User: A phenylalanine on a helix of fatty acid-binding protein lies against all three CDR loops of a nanobody I want to understand.

The target sequence is: MSLKVDGFTSSIIFDVIRDGLNDPSQAKQKAESIKKANAIIVFNLKNKAGKTESWYLDLKNDGDVGKGNKSPKGDADIQLTLSDDHFQQLVEGKANAQRLFMTGKLKVKGNVMKAAAIEGILKNAQNNL

The starting nanobody is: DVQLVESGGGLVQPGGSLRLSCAASGFTSSIIASGWFRQAPGKEREFIGAIFSSSSNPWYAYSEKGRFTISRDNSKNTLYLQMNSLRPEDTAVYYCAARVPGGDGFETTLYWGQGTLVTVSS

This is the structural model for those sequences.
């Protein structure tokens, strides 16, 4: 089933991440991503209509991505809250986590000391594309 | 009490350089990230760049690439902004900012310094 949710333009990235994590030819890259991130990340996105949806990216256990506010294997180490538009910019490299955090566009809860690694975590997961 | 104090502003000719300092004191919670903003007369406050406390690699607003450098001296709790090749359009009040954990676990608090004026004029 697709992880894309209507009204959240950026949400297609979660399907791309899942396809990469499930690709057997990329098992080495997947293992490296888990080792580097060592975290369960929840993305809370808000769209222009004011609706909120959540996805988890589990790069702590066995490399999994899905819909929800926790991994089947555990609670988030870090929760990221930002708009769908800003998440799209982050994914496209048109913004970064430090800028969004300092300007109040990205809210972080949990292991906030991993916030410096957010772009690396996303880039490592995307490298399975 | 919590303080961020900028210094190093002043009058400089076009093409000149300035180094701004931001001294942090009184914080009971760890600073997560700190950075620089500026506000020119009649304009909105503009993000310059930032650095997370756990990282040695600053990030810069796209428009400031190559002229400004952010650095941090943790032994002095001080953030720096080195500004080179200054132009009249860089004239602004420059603000240091720091984000720290809030009391309710989901929010951070953004603290601002009072600002230091940089004037670039011949």
């Amino acid at each position: 089933m697709s992880l894309k949710v209507d009204g959240f333009t950026s949400s297609i990235i979660f399907d791309v991440i899942r396809d990469g994590l499930n690709d057997p030819s990329q098992a080495k890259q997947k293992a490296e991503s888990i080792k580097k991130a060592n975290a369960i990340i929840v993305f809370n996105l808000k769209n222009k209509a004011g609706k909120t949806e959540s996805w988890y990216l589990d790069l702590k256990n066995d490399g999994d991505v899905g819909k929800g506010n926790k991994s089947p294997k555990g609670d988030a180490d870090i929760q990221l809250t930002l708009s769908d538009d800003h998440f799209q910019q982050l994914v496209e490299g048109k913004a970064n986590a430090q800028r969004l955090f300092m300007t109040g566009k990205l809210k972080v809860k949990g292991n906030v000391m991993k916030a410096a690694a957010i772009e690396g975590i996303l880039k490592n997961a995307q490298n399975n594309l | 009490d919590v303080q961020l104090v900028e210094s190093g502003g002043g009058l400089v000719q076009p093409g000149g350089s300035l180094r701004l300092s931001c001294a942090a004191s009184g914080f009971t919670s760890s600073i997560i990230a700190s950075g620089w903003f500026r506000q020119a007369p009649g304009k909105e406050r503009e993000f310059i760049g930032a650095i997370f406390s756990s990282s040695s690699n600053p990030w810069y607003a796209y428009s400031e690439k190559g002229r400004f450098t952010i650095s941090r001296d943790n032994s002095k709790n001080t953030l720096y902004l080195q500004m080179n090749s200054l132009r009249p359009e860089d004239t602004a009040v420059y603000y240091c900012a720091a984000r720290v954990p809030g009391g309710d676990g989901f929010e951070t608090t953004l603290y601002w310094g009072q600002g230091t004026l940089v004037t670039v004029s011949s």

How do they meet?

Expert: All structures and binding effects here are computed, with no experimental measurement behind them. Numbering is sequential along each chain and follows no antibody scheme.

That residue is target Phe101, contacted by binder Ile32 and Ala33 in CDR1, Phe52 in CDR2, and Arg99 and Thr108 in CDR3. The binder's framework residues Phe37 and Phe47 rest on neighbouring target Met102, while its Trp59 lies along target Asn96, Gln98 and Arg99. Each step is compared with the parent sequence, meaning the best design so far.

User: Binder Phe52 packs against target Gln98, Phe101, Ala115 and Ala116. Does Phe52→Ala gain or lose predicted affinity?

Expert: It loses predicted affinity, so the parent sequence stays. The variant has no reliably modelled binding position. Removing the ring probably leaves a hydrophobic patch uncovered.

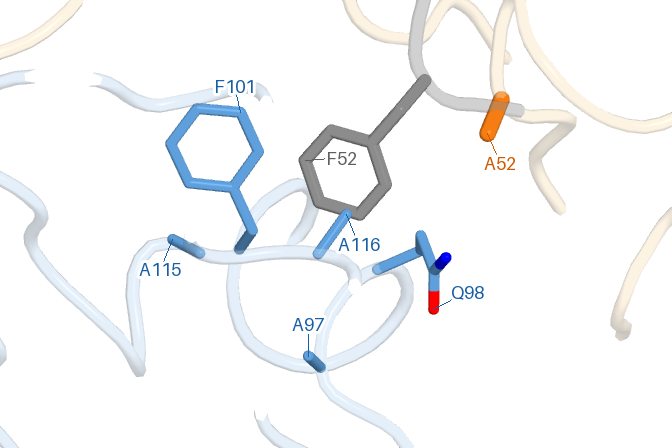
Binder Phe52→Ala, with the old side chain gray, the new one orange, and target Ala97, Gln98, Phe101, Ala115 and Ala116 blue. The close-ups each come from a single predicted structure, whose polar contacts are dashed; the description keeps to bonds found in a majority of the models.

User: Take Phe52→Trp at the same patch, with Pro101→Arg in CDR3, where the proline makes no steady contact. Is that worth synthesizing for tighter binding?

Expert: Likely yes. It is predicted to bind better, and both replacements enter the parent sequence. Trp52 lies against target Ala97, Gln98, Phe101 and Val112, while binder Arg101 grazes target Gly110 and Val112. Binder Ile51 gains a backbone hydrogen bond to target Gln98, though binder Ser54 loses its bond to target Met113 and binder Phe37 leaves target Met102. The larger ring may fill the patch better, but neither replacement can be credited alone.

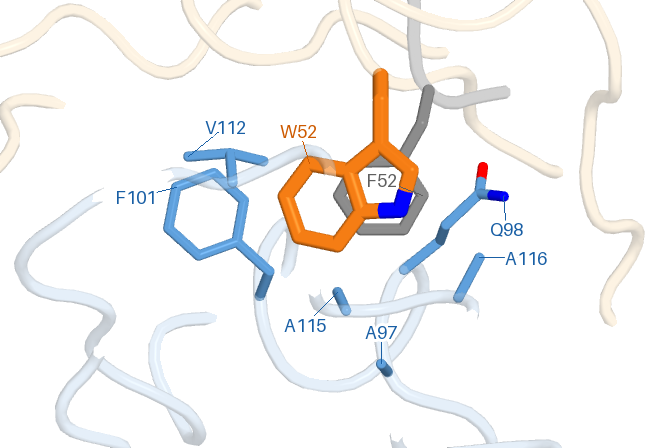
Binder Phe52→Trp among target Ala97, Gln98, Phe101 and Val112.

User: Binder Pro58 brushes target Gln98, and binder Arg99 packs against target Phe101 and Met102 while hydrogen bonding to their backbone. Would Pro58→Ala with Arg99→Lys be preferred over the parent sequence?

Expert: No, the parent sequence is predicted to bind far better, and the variant cannot be placed with confidence. Lysine keeps the charge but lacks arginine's flat group of several hydrogen bond donors, which may be needed here. Losing the rigid proline could also contribute.

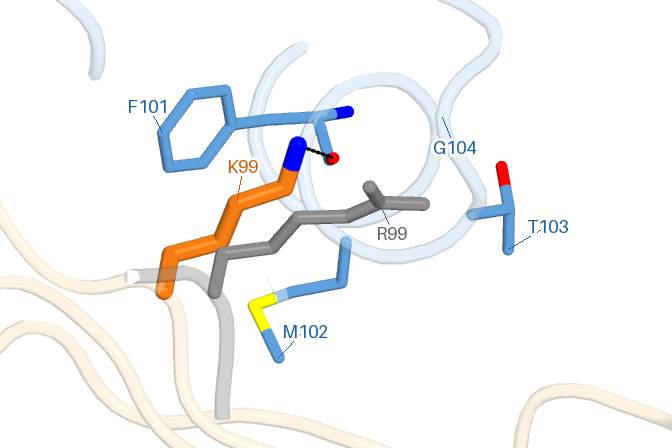
Binder Arg99→Lys beside target Phe101, Met102, Thr103 and Gly104.

User: Binder Phe106, in CDR3, rests on target Lys109. Suppose I claim that Phe106→Tyr improves predicted binding. Do you agree?

Expert: I disagree; predicted binding is about equal, so phenylalanine stays. The tyrosine rests on target Gly110 instead. Binder Phe37 regains target Met102 while binder Trp52 loses target Val112, and these shifts may cancel out.

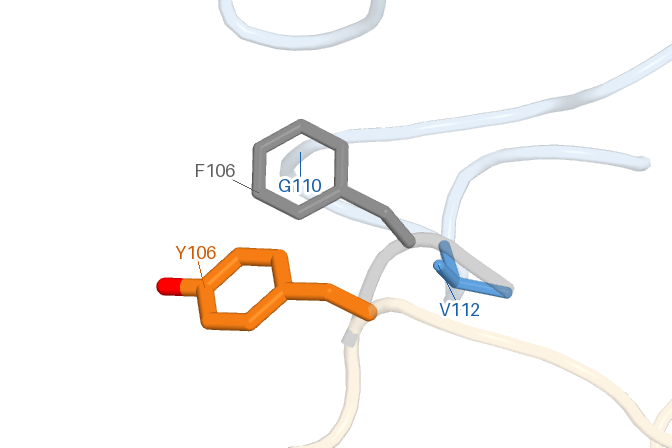
Binder Phe106→Tyr near target Gly110 and Val112, with the old binder laid onto the new pose.

User: Binder Arg99 still holds the backbone of target Phe101 and Met102, and binder Gly105 skims target Val108 and Lys109. Does Arg99→Gly with Gly105→Tyr raise or lower computed affinity?

Expert: It lowers computed affinity, and neither is kept. No dependable pose emerges. Glycine cannot supply arginine's packing or side-chain hydrogen bonds, which is a plausible cause, although the added tyrosine may share the blame.

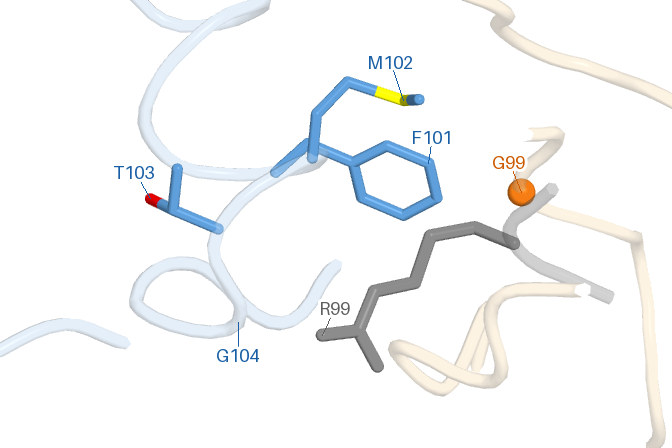
Binder Arg99→Gly beside target Phe101, Met102, Thr103 and Gly104.

User: Binder Ile32 touches target Phe101 and Val112. If I want tighter binding, is Ile32→Met worth making?

Expert: Yes, it is predicted to bind far better and becomes the parent sequence. Met32 keeps both contacts and reaches Val108 on a target strand. Binder Trp52 gains a backbone hydrogen bond to target Gln98, binder Ser54 bonds to the backbone of target Val112, and binder Phe106 meets target Thr81. The longer, unbranched side chain probably reaches further into this hydrophobic patch and lets the other loops settle.

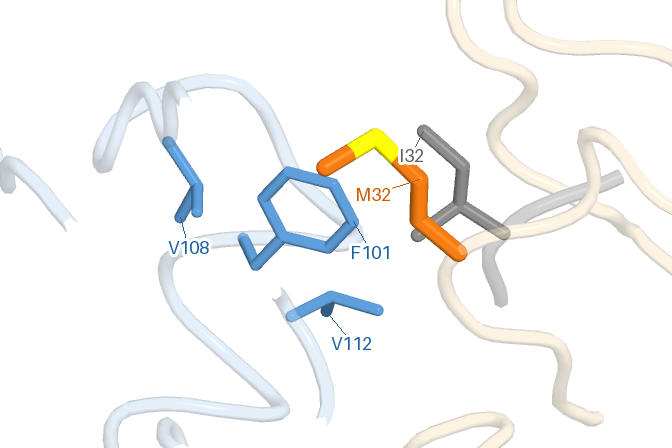
Binder Ile32→Met among target Phe101, Val108 and Val112.

User: Besides that bond to target Val112, binder Ser54 in CDR2 packs against target Met113. Would Ser54→Gly be preferred for engaging the target?

Expert: Yes, it is predicted to bind better and is carried forward. Gly54 loses the hydrogen bond and only grazes target Met113, so its contacts do not explain the gain. Glycine may allow a more comfortable loop shape.

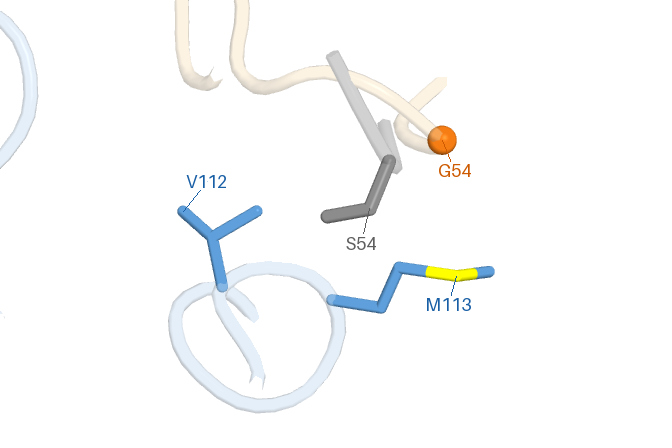
Binder Ser54→Gly beside target Val112 and Met113.

User: Binder Gly54 has just that light contact, while binder Phe106 now spans target Gln79, Thr81, Lys107, Val108 and Lys109. Agree or disagree: Gly54→Asp with Phe106→His is a better predicted binder.

Expert: I disagree; predicted binding is far worse, and both are dropped. Asp54 packs against target Met113, but His106 keeps only target Lys109. Binder Met32 loses target Val108, and binder Trp52 loses its backbone bond. The smaller, more polar ring may cover the strands poorly, though aspartate could also disturb CDR2.

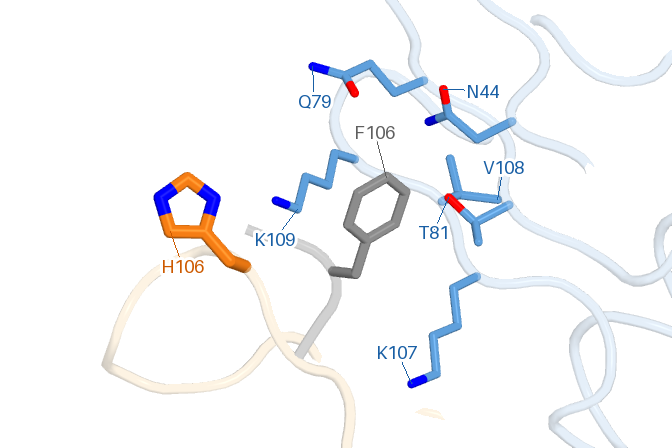
Binder Phe106→His with target Gln79, Thr81, Lys107, Val108 and Lys109.

User: With binder Phe106 spread over those strands, does Phe106→Tyr alone now gain or lose modelled affinity?

Expert: It loses a great deal of modelled affinity and is set aside. Tyrosine retains only target Lys109, a loss not offset by binder Ala33 meeting target Met102 or by a salt bridge from binder Glu107 to target Lys107. The same replacement is neutral in the earlier parent sequence, perhaps because the ring there has less packing to lose.

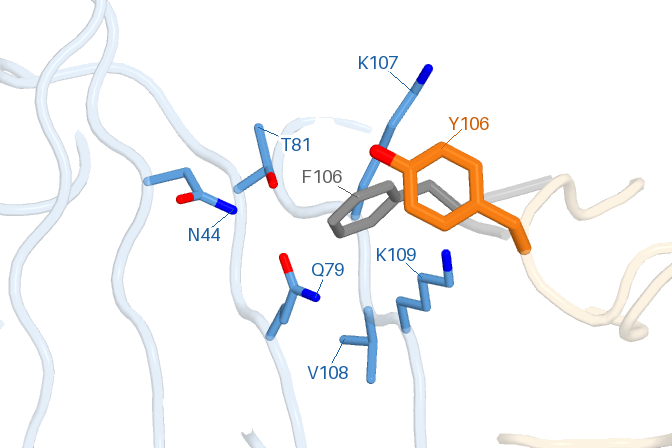
Binder Phe106→Tyr with target Asn44, Gln79, Thr81, Lys107 and Lys109.

User: Binder Met32 contacts target Phe101, Val108 and Val112. Is Met32→Leu worth synthesizing?

Expert: No, it is expected to bind far worse, so methionine stays. Leucine keeps target Phe101 and Val112 but misses Val108, and binder Phe106 loses target Thr81. Isoleucine shows the same pattern, suggesting that this position needs reach and flexibility as well as hydrophobicity.

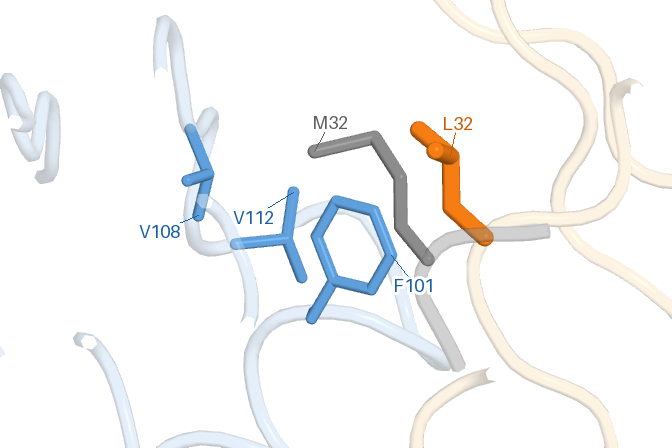
Binder Met32→Leu among target Phe101, Val108 and Val112.

User: Binder Trp52 covers target Ala97, Gln98, Phe101, Val112 and Ala115, while binder Thr109 in CDR3 has no lasting contact. Would you choose Trp52→Met with Thr109→Lys over the parent sequence?

Expert: No, the predictions strongly favor the parent sequence. Met52 loses both target alanines and the backbone bond to target Gln98, and the new lysine finds no steady partner. Binder Met32 and Phe106 also lose strand contacts, although binder Ser55 meets target Met113 and binder Glu107 pairs with target Lys107. Loss of the broad ring is the likelier cause, but this step does not isolate it.

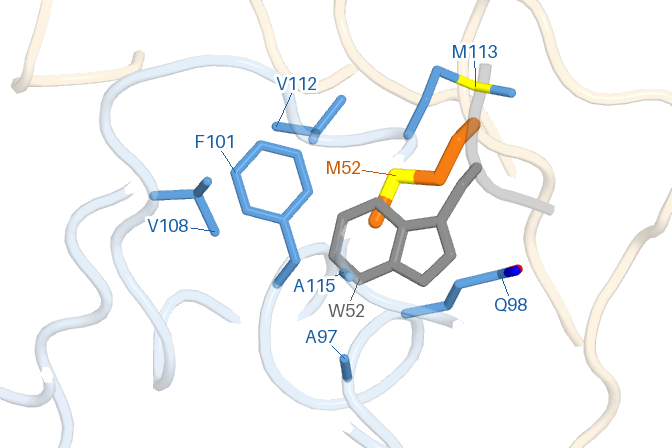
Binder Trp52→Met among target Ala97, Gln98, Phe101, Val112 and Ala115.

User: Binder Gly105 lightly touches target Val108 and Lys109. Would you agree that Gly105→Gln improves computed binding?

Expert: No, computed binding is worse, and glycine remains. Glutamine makes the same faint contacts, so they offer no explanation. CDR3 may depend on glycine's backbone freedom here.

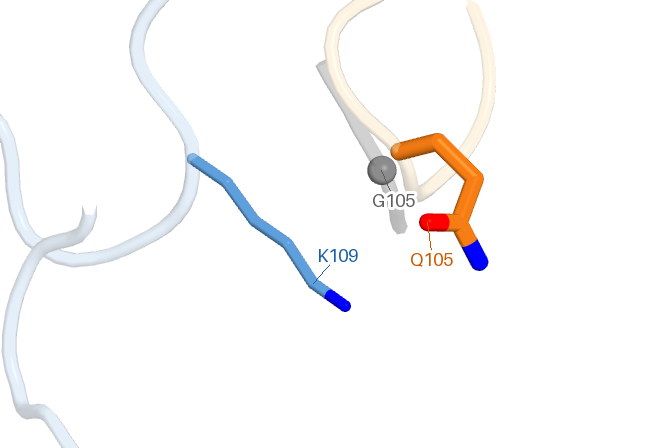
Binder Gly105→Gln beside target Lys109.

User: Binder Ala97, at the base of CDR3, just reaches target Met102. Which way does Ala97→Met move predicted affinity?

Expert: Predicted affinity falls sharply, so alanine stays. There is no trustworthy pose to inspect, but the position may have too little room for a long side chain.

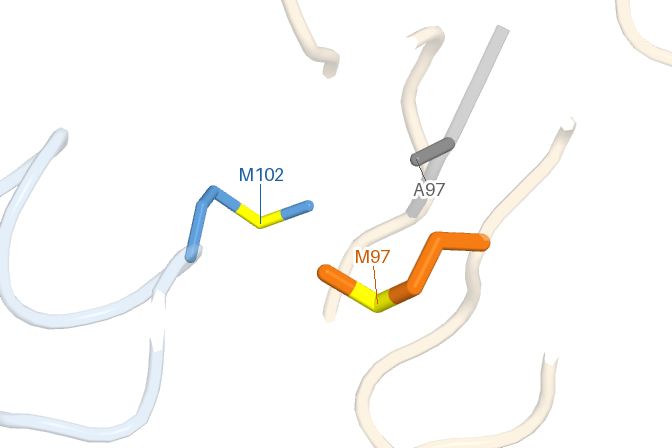
Binder Ala97→Met beside target Met102.

User: At that same light contact with target Met102, is binder Ala97→Tyr worth making?

Expert: No, it is predicted to bind far worse and is discarded. Its placement is again uncertain. With both a flexible chain and a ring faring badly, crowding is the simplest inference.

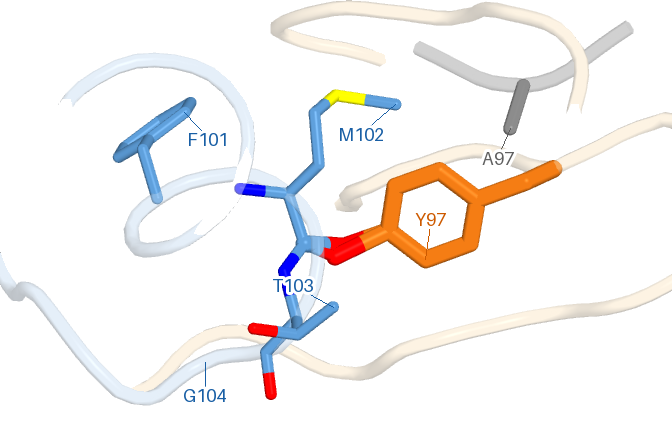
Binder Ala97→Tyr near target Phe101, Met102, Thr103 and Gly104.

User: Returning to binder Phe106, which lies across the target strands, would Phe106→Ser be preferred?

Expert: No, the parent sequence is modelled as binding far better. Serine touches only target Lys109, and is probably too small and polar to replace the ring's broad surface.

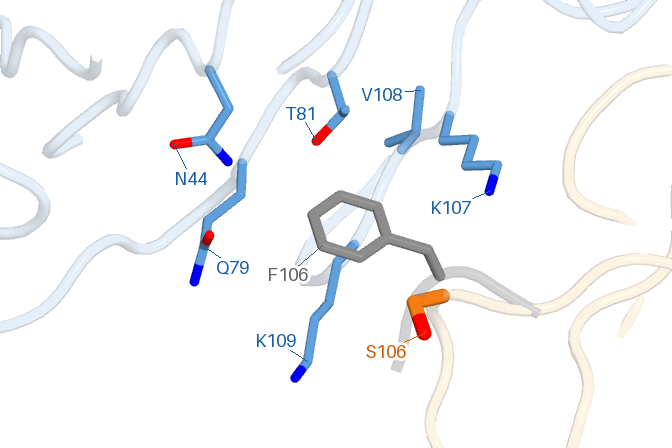
Binder Phe106→Ser with target Gln79, Thr81, Lys107, Val108 and Lys109.

User: Binder Arg99 both packs against and hydrogen bonds to target Phe101 and Met102. Say I claim Arg99→Leu is a better predicted binder. Agree or disagree?

Expert: I disagree; it is predicted to bind far worse, with no reliable pose, so arginine stays. Leucine offers hydrophobic surface but no side-chain donors. This lone replacement suggests that arginine's reach and hydrogen bonds matter, consistent with the lysine and glycine variants.

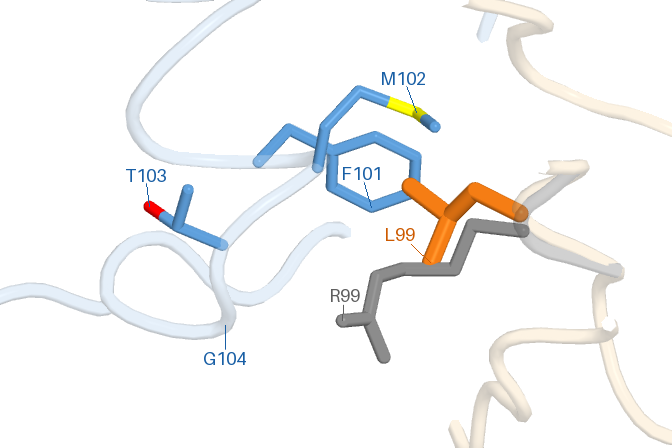
Binder Arg99→Leu near target Phe101 and Met102, with the variant laid onto the earlier design's pose.

User: In CDR3, binder Asp104 grazes target Lys109, and binder Phe106 covers the strands. Does Asp104→Trp with Phe106→Tyr gain or lose predicted affinity?

Expert: It loses predicted affinity, and the parent sequence stands. Trp104 makes no steady contact. Tyr106 keeps the strand packing this time and hydrogen bonds to target Asn44, Gln79 and Thr81, while binder Trp52 adds target Ala116. These contacts do not explain the loss. Burying the hydroxyl may cost more than its bonds repay, or the tryptophan may unsettle the loop.

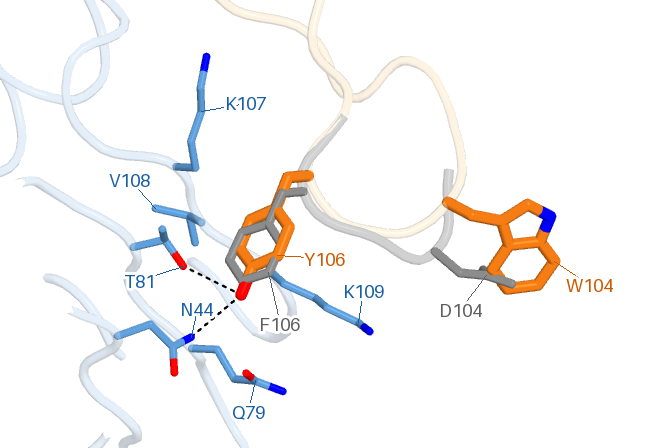
Binder Phe106→Tyr and Asp104→Trp with target Asn44, Gln79, Thr81, Lys107, Val108 and Lys109.

User: Which design comes out best overall?

Expert: The one carrying Ile32→Met, Phe52→Trp, Ser54→Gly and Pro101→Arg. It is predicted to bind far better than the start, with a confidently modelled interface.

Its sequence is: DVQLVESGGGLVQPGGSLRLSCAASGFTSSIMASGWFRQAPGKEREFIGAIWSGSSNPWYAYSEKGRFTISRDNSKNTLYLQMNSLRPEDTAVYYCAARVRGGDGFETTLYWGQGTLVTVSS

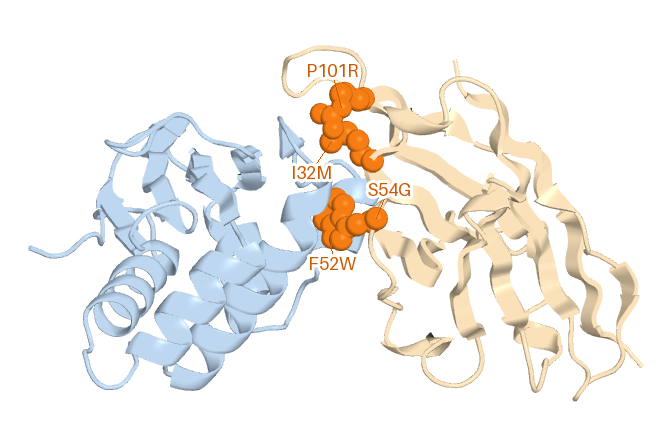
The whole final complex, with the target pale blue, the binder pale orange and side chains that differ from the start as orange spheres.

User: What does this target want from a binder?

Expert: The predictions favor hydrophobic cover around target Phe101, Met102 and Val112, secured by hydrogen bonds to the target backbone. On the binder, that means a flexible methionine at 32 reaching target Val108, a broad aromatic ring at 52, arginine at 99 for those bonds, and phenylalanine at 106 across the strands. Binder Phe37, Phe47 and Trp59 add packing, and binder Arg101 bonds to the backbone of target Gly110, though their separate contributions are untested.

The predictions also favor keeping binder positions 54, 97 and 105 small. They argue against branched side chains at 32, bulk at 97, smaller or more polar residues at 106, and giving up the ring at 52 or the arginine at 99.